# Editing a minibinder against an EthD domain-containing protein

The target was an EthD domain-containing protein from Polyporaceae.

Target sequence: MSAAATPTSKTAPDFRKDRVRVCGLMAKKQGVTDEEFSRHWREVHGPLFEGMEITKKNILLYEQHHYITAFDEGVAALGFDVVQYRGIAVFEAQSYEKIFEVFQSEEYKRIVLPDEANFIERSKTGFVAGDIVTFLKK

Starting binder sequence: NEERDEEREYVLRIVELSQKQFEFIMEIYERIDPDELDDDDREFLVSNIEYFEDMRDFVLDEMRKLGFSEEEEEEVERFFNEMIEQLRKRL

This is the structural model for those sequences.
């Protein structure tokens, strides 16, 4: 008969139930510089997305993570690959359906979707839907 | 009222952002030798012309609903038409 095989430890945190997250892994269109991509994304594309009525209705958080190439040598020195995408778009809402509704909307198709073609390489851009577990929050 | 003021501000923000979109597009196409535009480049230009035409119509419709003056509407219409014409000249 086996005694406890592992030391007592705290139970892992649960998945968050208050919101879900989808991330867009944004690839830069050929012929657009890193500076142009970041500037257009922050100053034009972001405001177009933020201003949509469906965004204000459905989205709890919209963030852009702009890639910083100055850290590439450090990332490689830690033994990690240096990725090719140039940013992460973060969307949070109460449900995945609310997030996907934005991208299926006529507002998005009219206002935002056509602008993606100006600076984004869609064939290399990915979307990731995933549940959240928070281990540390300060 | 505050909600109507916010809607009016967003419509005017779209006009400003459309100008920045136009400037971005023109910067890219200025790098391409006009004699070397391929069919994909021309299709992309046509798509942008259509986008600005659609955005013009959408913005003007929203301006009428939100009580902008006829003079303000005419100014915005000329603004979009000038951008559209410049894109058409590159075809």
């Amino acid at each position: 008969m086996s005694a406890a095989a592992t030391p007592t430890s705290k139970t892992a945190p649960d998945f968050r139930k208050d919101r879900v997250r989808v991330c867009g892994l944004m690839a830069k269109k050929q012929g657009v510089t890193d500076e142009e991509f970041s500037r257009h994304w922050r100053e034009v594309h972001g405001p177009l997305f933020e201003g949509m009525e469906i965004t204000k209705k459905n989205i709890l958080l919209y963030e852009q993570h702009h890639y910083i190439t100055a850290f590439d040598e450090g990332v490689a020195a830690l033994g990690f690959d240096v990725v090719q995408y140039r940013g992460i778009a973060v969307f949070e809402a109460q449900s995945y359906e609310k997030i996907f509704e934005v991208f299926q909307s006529e507002e998005y198709k009219r206002i935002v979707l056509p602008d993606e073609a100006n600076f984004i390489e869609r064939s290399k851009t990915g979307f990731v839907a995933g549940d959240i577990v928070t281990f540390l929050k300060k | 009222n505050e909600e109507r003021d916010e809607e009016r501000e967003y419509v005017l923000r779209i006009v400003e952002l459309s100008q920045k979109q136009f400037e971005f597009i023109m910067e890219i196409y200025e790098r391409i030798d006009p004699d070397e535009l391929d069919d994909d480049d021309r299709e992309f230009l046509v798509s942008n012309i259509e986008y600005f035409e659609d955005m013009r119509d959408f913005v003007l419709d929203e301006m009428r609903k939100l009580g902008f003056s006829e003079e303000e509407e005419e100014e915005v219409e000329r603004f979009f038409n000038e951008m559209i014409e410049q894109l058409r000249k590159r075809l």

All structures and effects on binding described here were computational predictions, not laboratory measurements.

## Tyr51Thr

The Tyr51Thr mutant ranked about level with the starting design. On the binder's second helix, Tyr51 had hydrogen-bonded to the backbone of target Ile111 and rested against target Pro114. Threonine kept only the proline contact, suggesting that the hydrogen bond was dispensable here. The edit was not kept.

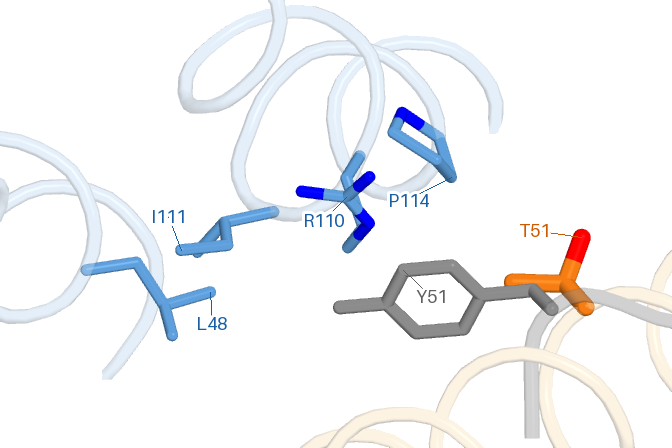
Tyr51Thr near target Ile111 and Pro114, with the old side chain gray, the new one orange and target residues blue. Dashes in these pictures mark polar contacts in a single prediction; the discussion ignores those that don't recur across predictions.

## Arg13Ala

Predicted affinity fell sharply with Arg13Ala. Arg13, on the binder's first helix, had lain against target Pro47, and the mutant could not be placed reliably on the target. Arginine's long aliphatic stem may have supplied packing that a methyl group could not, and the arginine stayed.

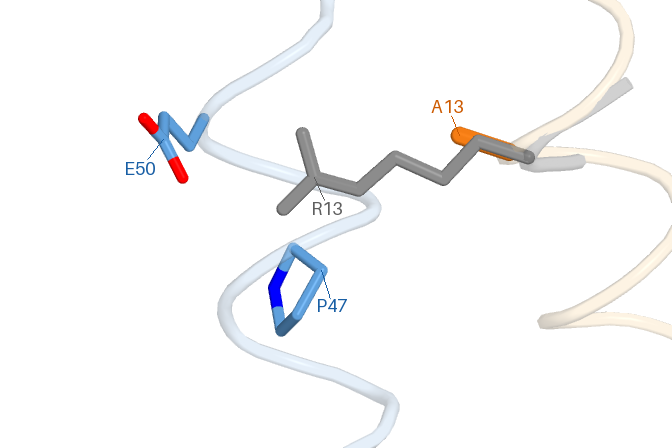
Arg13Ala, laid onto the earlier design's pose, near target Pro47 and Glu50.

## Lys20Arg

Lys20Arg left predicted affinity essentially unchanged and was set aside. The new first-helix arginine preserved lysine's contact with target Val44 and added a salt bridge to target Glu43, while binder Gln21 lost contact with Val44. Exposed salt bridges often bring little, since water already solvates both charges well.

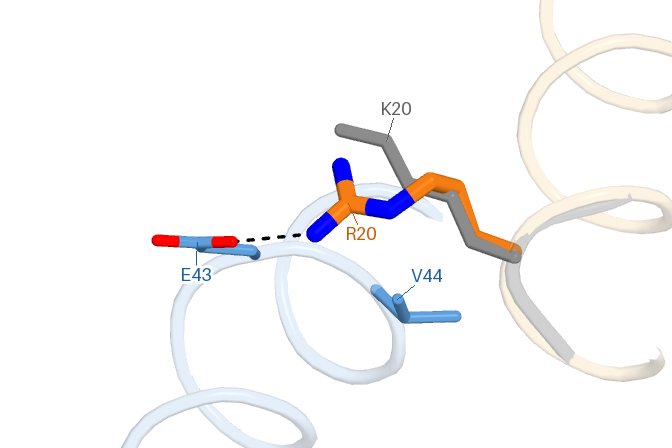
Lys20Arg beside target Glu43 and Val44.

## Leu17Phe, Glu27Asn and Arg31Lys

Together, Leu17Phe, Glu27Asn and Arg31Lys scored below the starting design and were dropped. Like leucine, phenylalanine sat against target Val44, Pro47 and Leu48. Asparagine replaced a like-charge approach to target Glu36 with a hydrogen bond, and lysine preserved arginine's bonds to target Gly31 and Glu36. These first-helix contacts did not explain the decline.

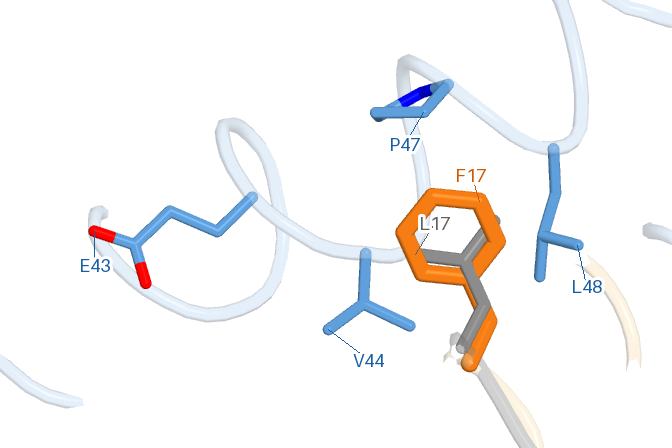
Leu17Phe among target Val44, Pro47 and Leu48.

## Lys20Leu, Arg31Asp and Tyr51Phe

The mutant carrying Lys20Leu, Arg31Asp and Tyr51Phe was predicted to bind far worse than the start and was discarded. Its position on the target was uncertain. Aspartate put a negative charge where arginine had paired with target Glu36, making repulsion plausible. However, leucine also changed the side chain beside target Val44, and phenylalanine lacked the hydroxyl that had bonded to target Ile111.

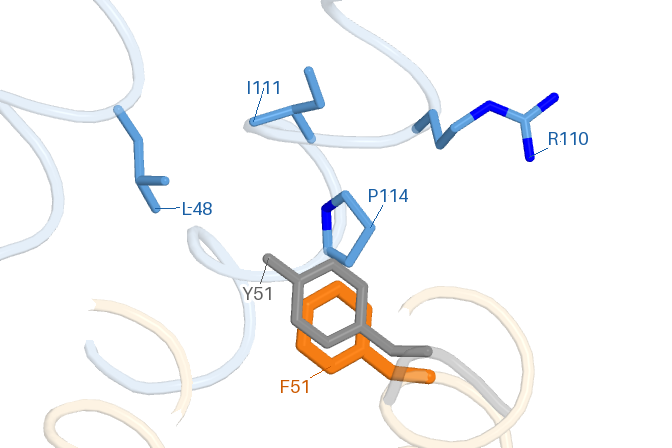
Tyr51Phe near target Ile111 and Pro114.

## Arg13Asn, Gln21Lys and Arg31Ser

Combining Arg13Asn, Gln21Lys and Arg31Ser ranked far worse, leaving the start as the best design so far. No dependable binding arrangement emerged. The edits shortened the side chains that had reached target Pro47 and Glu36, and replaced the glutamine that had bonded to target Asp115. Any of them could have contributed.

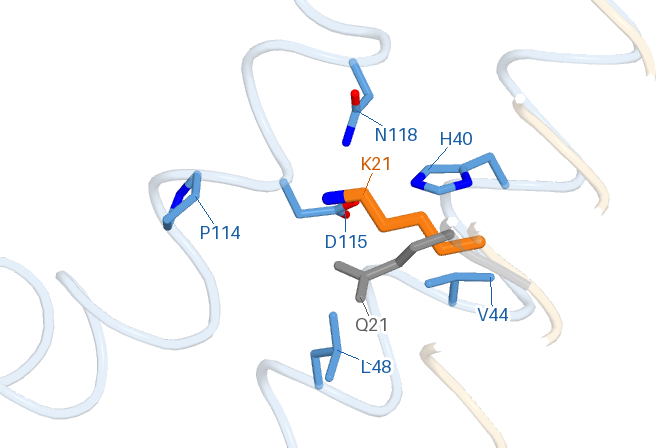
Gln21Lys near target His40, Val44 and Asp115.

## Gln21Ile

With Gln21Ile, predicted affinity rose, and this mutant became the best design so far. Isoleucine gave up glutamine's hydrogen bond to target Asp115 but still nestled against that residue and target Val44. Binder Tyr51 also gained contact with Asp115. A branched hydrophobic side chain probably suited this first-helix site because it could pack beside valine without the cost of stripping water from an amide.

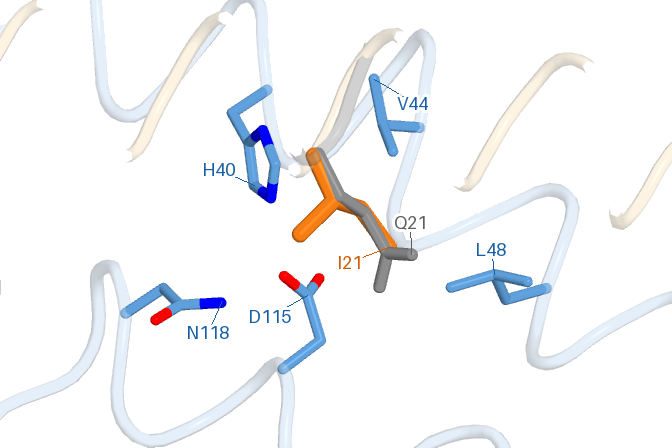
Gln21Ile near target Val44, Leu48 and Asp115.

## Met55Leu

Added to that design, Met55Leu ranked better and was carried forward too. Methionine on the second helix had packed against target Ile111, whereas leucine only grazed target Arg110 and Ile111 in this model. The contacts did not account for the gain, although leucine's lower flexibility and good helix propensity might have helped.

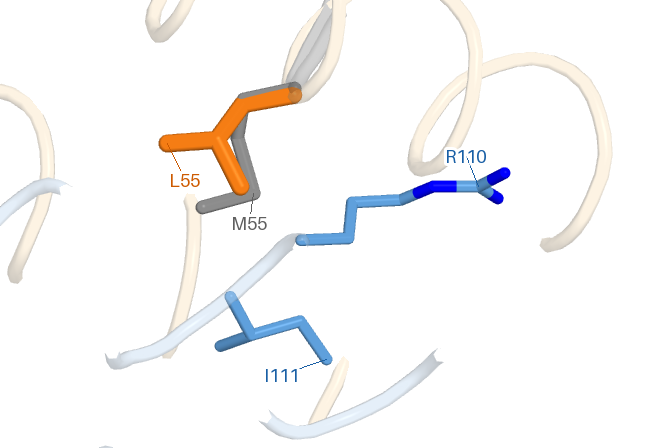
Met55Leu beside target Arg110 and Ile111.

## Phe58Ala

The Phe58Ala mutant was expected to be a weaker binder than the best design so far and was rejected. The second-helix ring had covered target Arg110 and Ile111, while alanine scarcely reached Arg110. Binder Tyr10 also lost its hydrogen bond to the backbone of target Leu48 and its contact with target Met52, so the ring may have helped seat both helices.

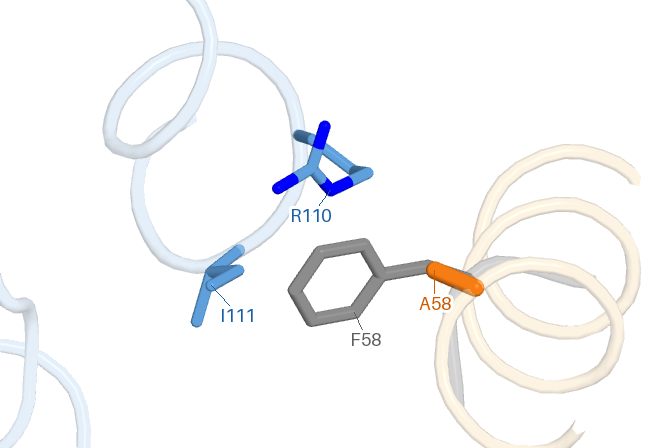
Phe58Ala beside target Arg110 and Ile111.

## Arg31Lys, Leu37Arg and Phe58Tyr

Arg31Lys, Leu37Arg and Phe58Tyr jointly scored above the best design so far, and all were kept. Lysine maintained the hydrogen bond to the backbone of target Gly31 and the salt bridge with target Glu36. Tyrosine lay against target Arg110 and Ile111, as phenylalanine had. Binder position 37, in a loop, made no lasting target contact with either side chain. With such similar contacts, the source of the gain remained unclear.

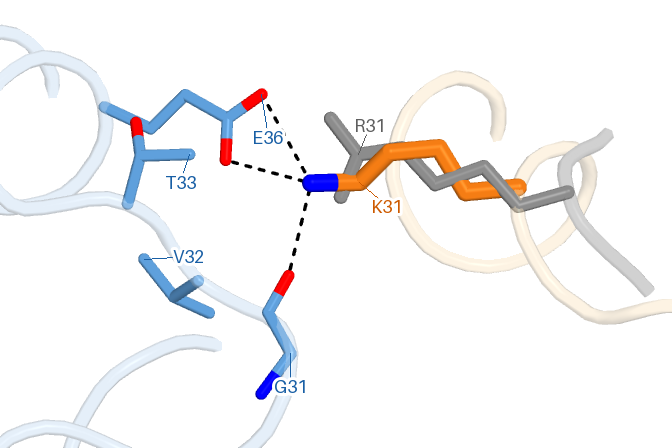
Arg31Lys near target Gly31 and Glu36.

## Val46Arg

Val46Arg made no appreciable difference to predicted affinity and was not adopted. Neither side chain at this second-helix position consistently engaged the target, which probably explained the tolerance for added size and charge.

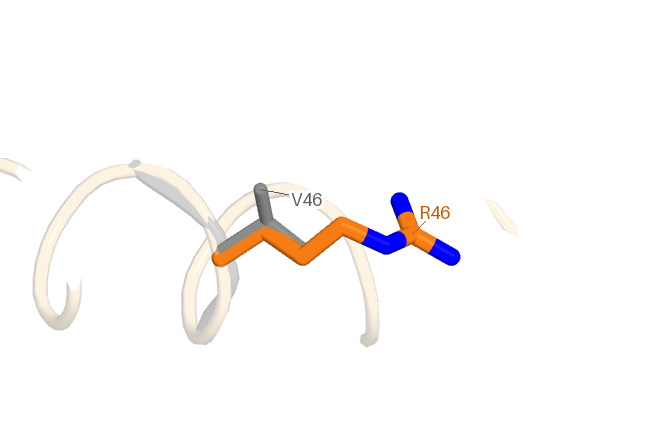
Val46Arg, with no target residue close enough to be drawn.

## Leu55Pro

Leu55Pro ranked far worse than the best design so far, so leucine stayed. In that design it packed against target Ile111, whereas proline only brushed target Arg110 and Ile111. Binder Tyr51 lost both its hydrogen bond and its packing with Ile111, and target Asn118 met binder Ile25 instead of Phe44. Proline lacks the backbone NH needed for helical hydrogen bonding and probably distorted the second helix.

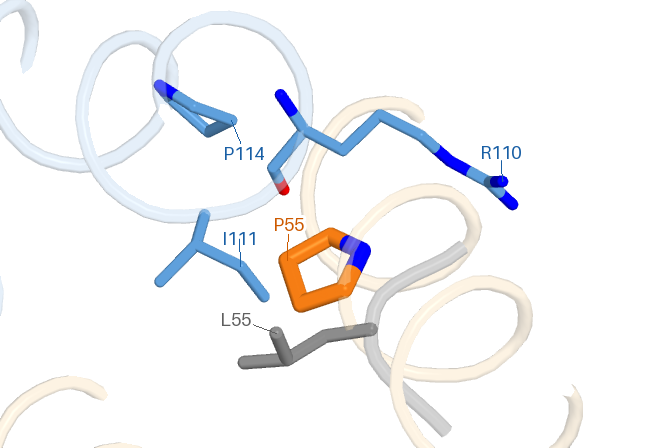
Leu55Pro near target Arg110, Ile111 and Pro114.

## Ile14Ser, Ile21His and Tyr58Phe

With Ile14Ser, Ile21His and Tyr58Phe, predicted affinity fell steeply, and none was retained. Serine lost isoleucine's light contact with target Leu48 and Ile111, and phenylalanine merely skimmed target Arg110. Binder Tyr10 lost its hold on target Leu48 and Met52, as did binder Lys20 on target Val44. Histidine kept position 21's packing and hydrogen-bonded to target Asp115, which apparently could not offset the wider loosening.

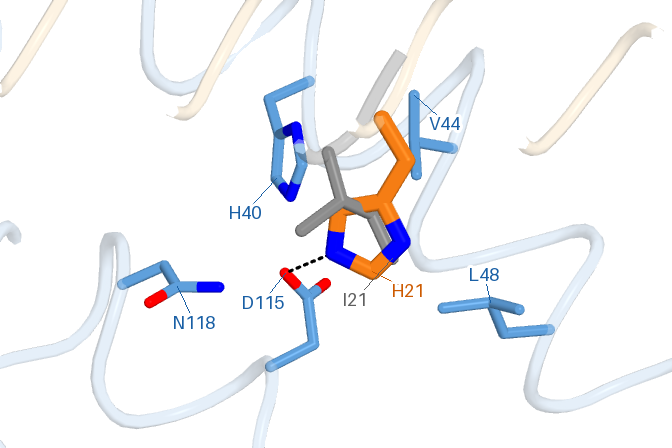
Ile21His near target His40, Val44 and Asp115.

## Ile14Val

Ile14Val scored on a par with the best design so far, which stayed in place. The first-helix isoleucine had only lightly touched target Leu48 and Ile111, and valine still grazed Leu48. Losing one carbon from so marginal a contact seemed to matter little.

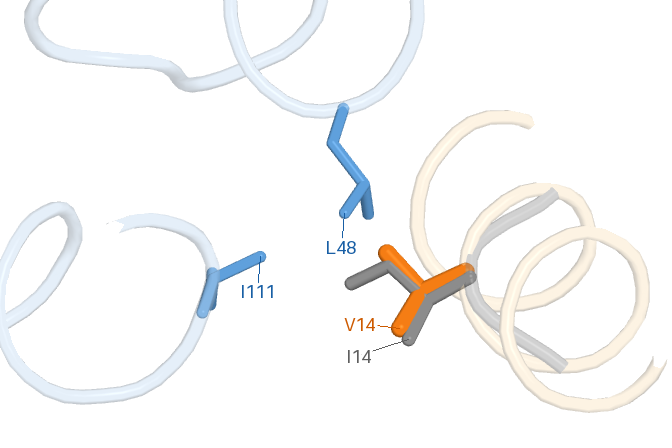
Ile14Val near target Leu48 and Ile111.

## Val11Ile, Ile21Gln and Tyr51Ala

The combination of Val11Ile, Ile21Gln and Tyr51Ala was predicted to bind worse and was dropped. Binder position 11 made no persistent contact either way. Glutamine regained its hydrogen bond to target Asp115 but did not pack against target Val44. Alanine touched target Pro114 without tyrosine's reach to Ile111 and Asp115, and binder Leu55 also lost Ile111. Undoing the helpful Gln21Ile edit and removing the ring could both have contributed.

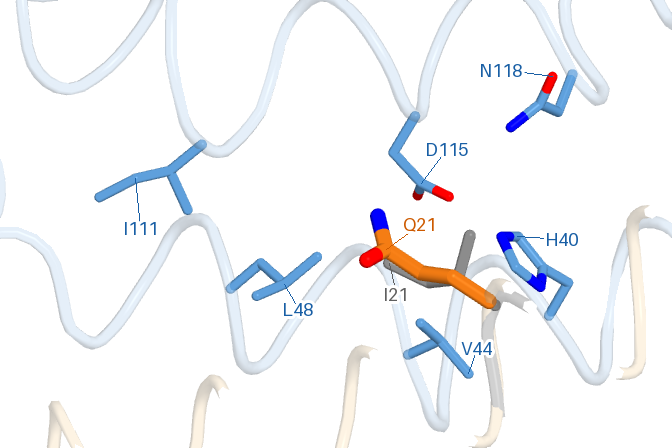
Ile21Gln near target Val44, Ile111 and Asp115.

## Phe44Asn

Predicted affinity held steady with Phe44Asn, which was not carried forward. The second-helix phenylalanine had leaned on target Asn118, while asparagine made only glancing contact with target Lys29. Binder Ile25 picked up contact with Asn118, perhaps compensating.

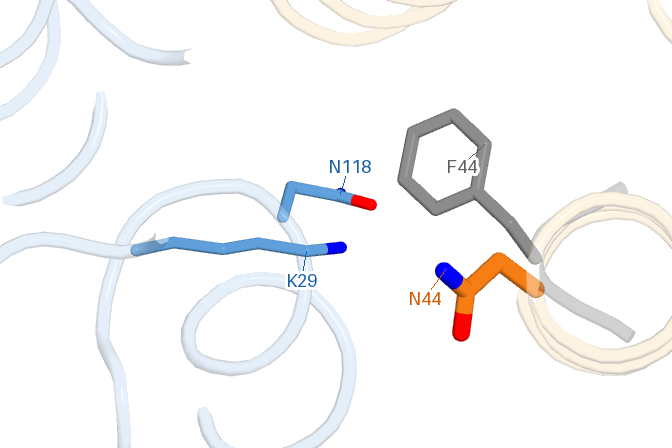
Phe44Asn near target Lys29 and Asn118.

## Glu7Asn, Phe44Asn and Ser47Ala

The mutant with Glu7Asn, Phe44Asn and Ser47Ala ranked alongside the best design so far without replacing it. Binder Asn44 behaved as before, and position 47 had no stable target contact. Replacing binder Glu7 removed a negative charge near target Glu53, so the flat result hinted that any repulsion there was mild.

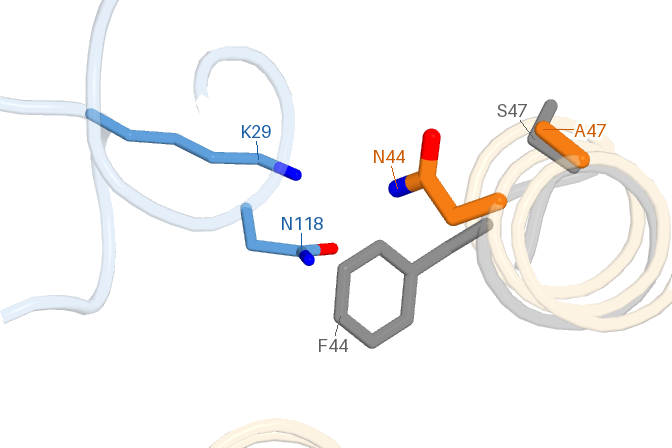
Phe44Asn and Ser47Ala, with target Lys29 and Asn118.

## Glu73Ile

The Glu73Ile mutant was expected to bind about as well as the best design so far, and glutamate stayed. This position lay on the third helix, where neither the charged nor the hydrophobic side chain had a regular partner on the target.

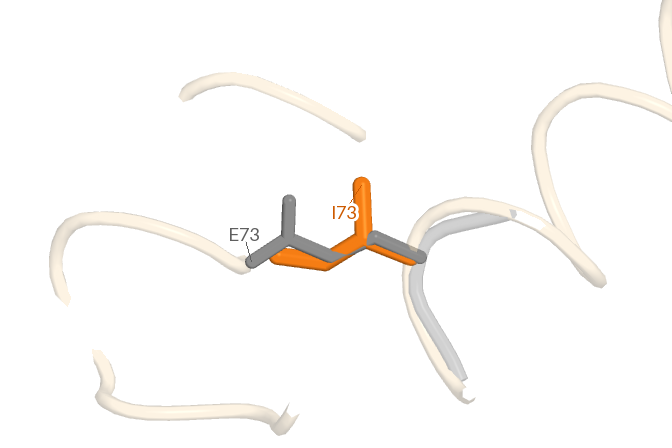
Glu73Ile, with no target residue near enough to show.

## Ile28Leu, Phe44Tyr and Asn48Leu

Ile28Leu, Phe44Tyr and Asn48Leu together scored far below the best design so far and were rejected. Binder Leu28 preserved the contact with target Val32. Around target Asn118, binder Tyr44 exchanged packing for a hydrogen bond, Ile25 gained contact, and Leu48 made only a faint touch where asparagine had hydrogen-bonded. Losing that polar pairing was a plausible cause, but no mutant tested it alone.

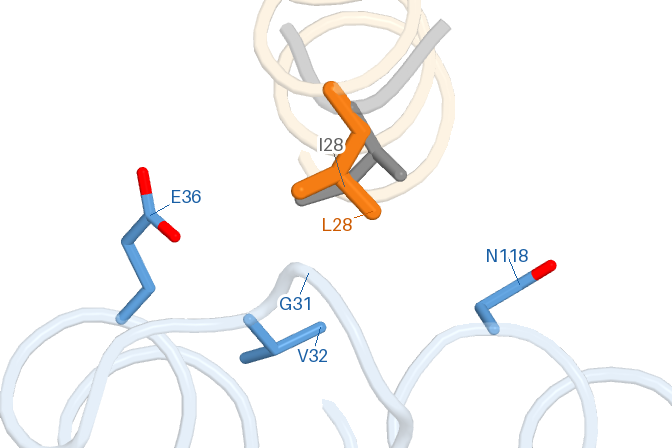
Ile28Leu near target Val32, Glu36 and Asn118.

## The final design and what the target favored

The best design overall carried Gln21Ile, Arg31Lys, Leu37Arg, Met55Leu and Phe58Tyr. It ranked far better than the start, and its interface was predicted with confidence.

Final sequence: NEERDEEREYVLRIVELSQKIFEFIMEIYEKIDPDERDDDDREFLVSNIEYFEDLRDYVLDEMRKLGFSEEEEEEVERFFNEMIEQLRKRL

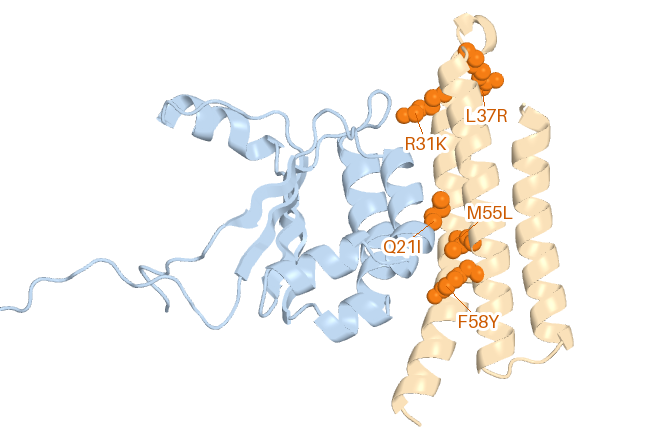
The whole final complex, with the target pale blue, the binder pale orange and side chains that differ from the start as orange spheres.

The predictions favored largely hydrophobic packing along the binder's first two helices. On the first, Tyr10 and Leu17 met the target around Leu48, and Phe24, never edited, lay against target Val32, Glu36, His40, Asn118 and Phe119. Position 21 preferred isoleucine to glutamine. On the second, leucine at 55 and an aromatic ring at 58 suited the patch around target Ile111, while Tyr51 tolerated threonine in the starting design.

The favored design also kept a positive residue at 31 facing target Glu36, and Asn48 bonded to target Asn118, although both positions were changed only in combinations. The predictions argued against proline at 55, alanine at 58 and alanine at 13, even though Arg13 was not among the final contacts. They gave no reward for an extra salt bridge at 20 or for single edits away from the interface.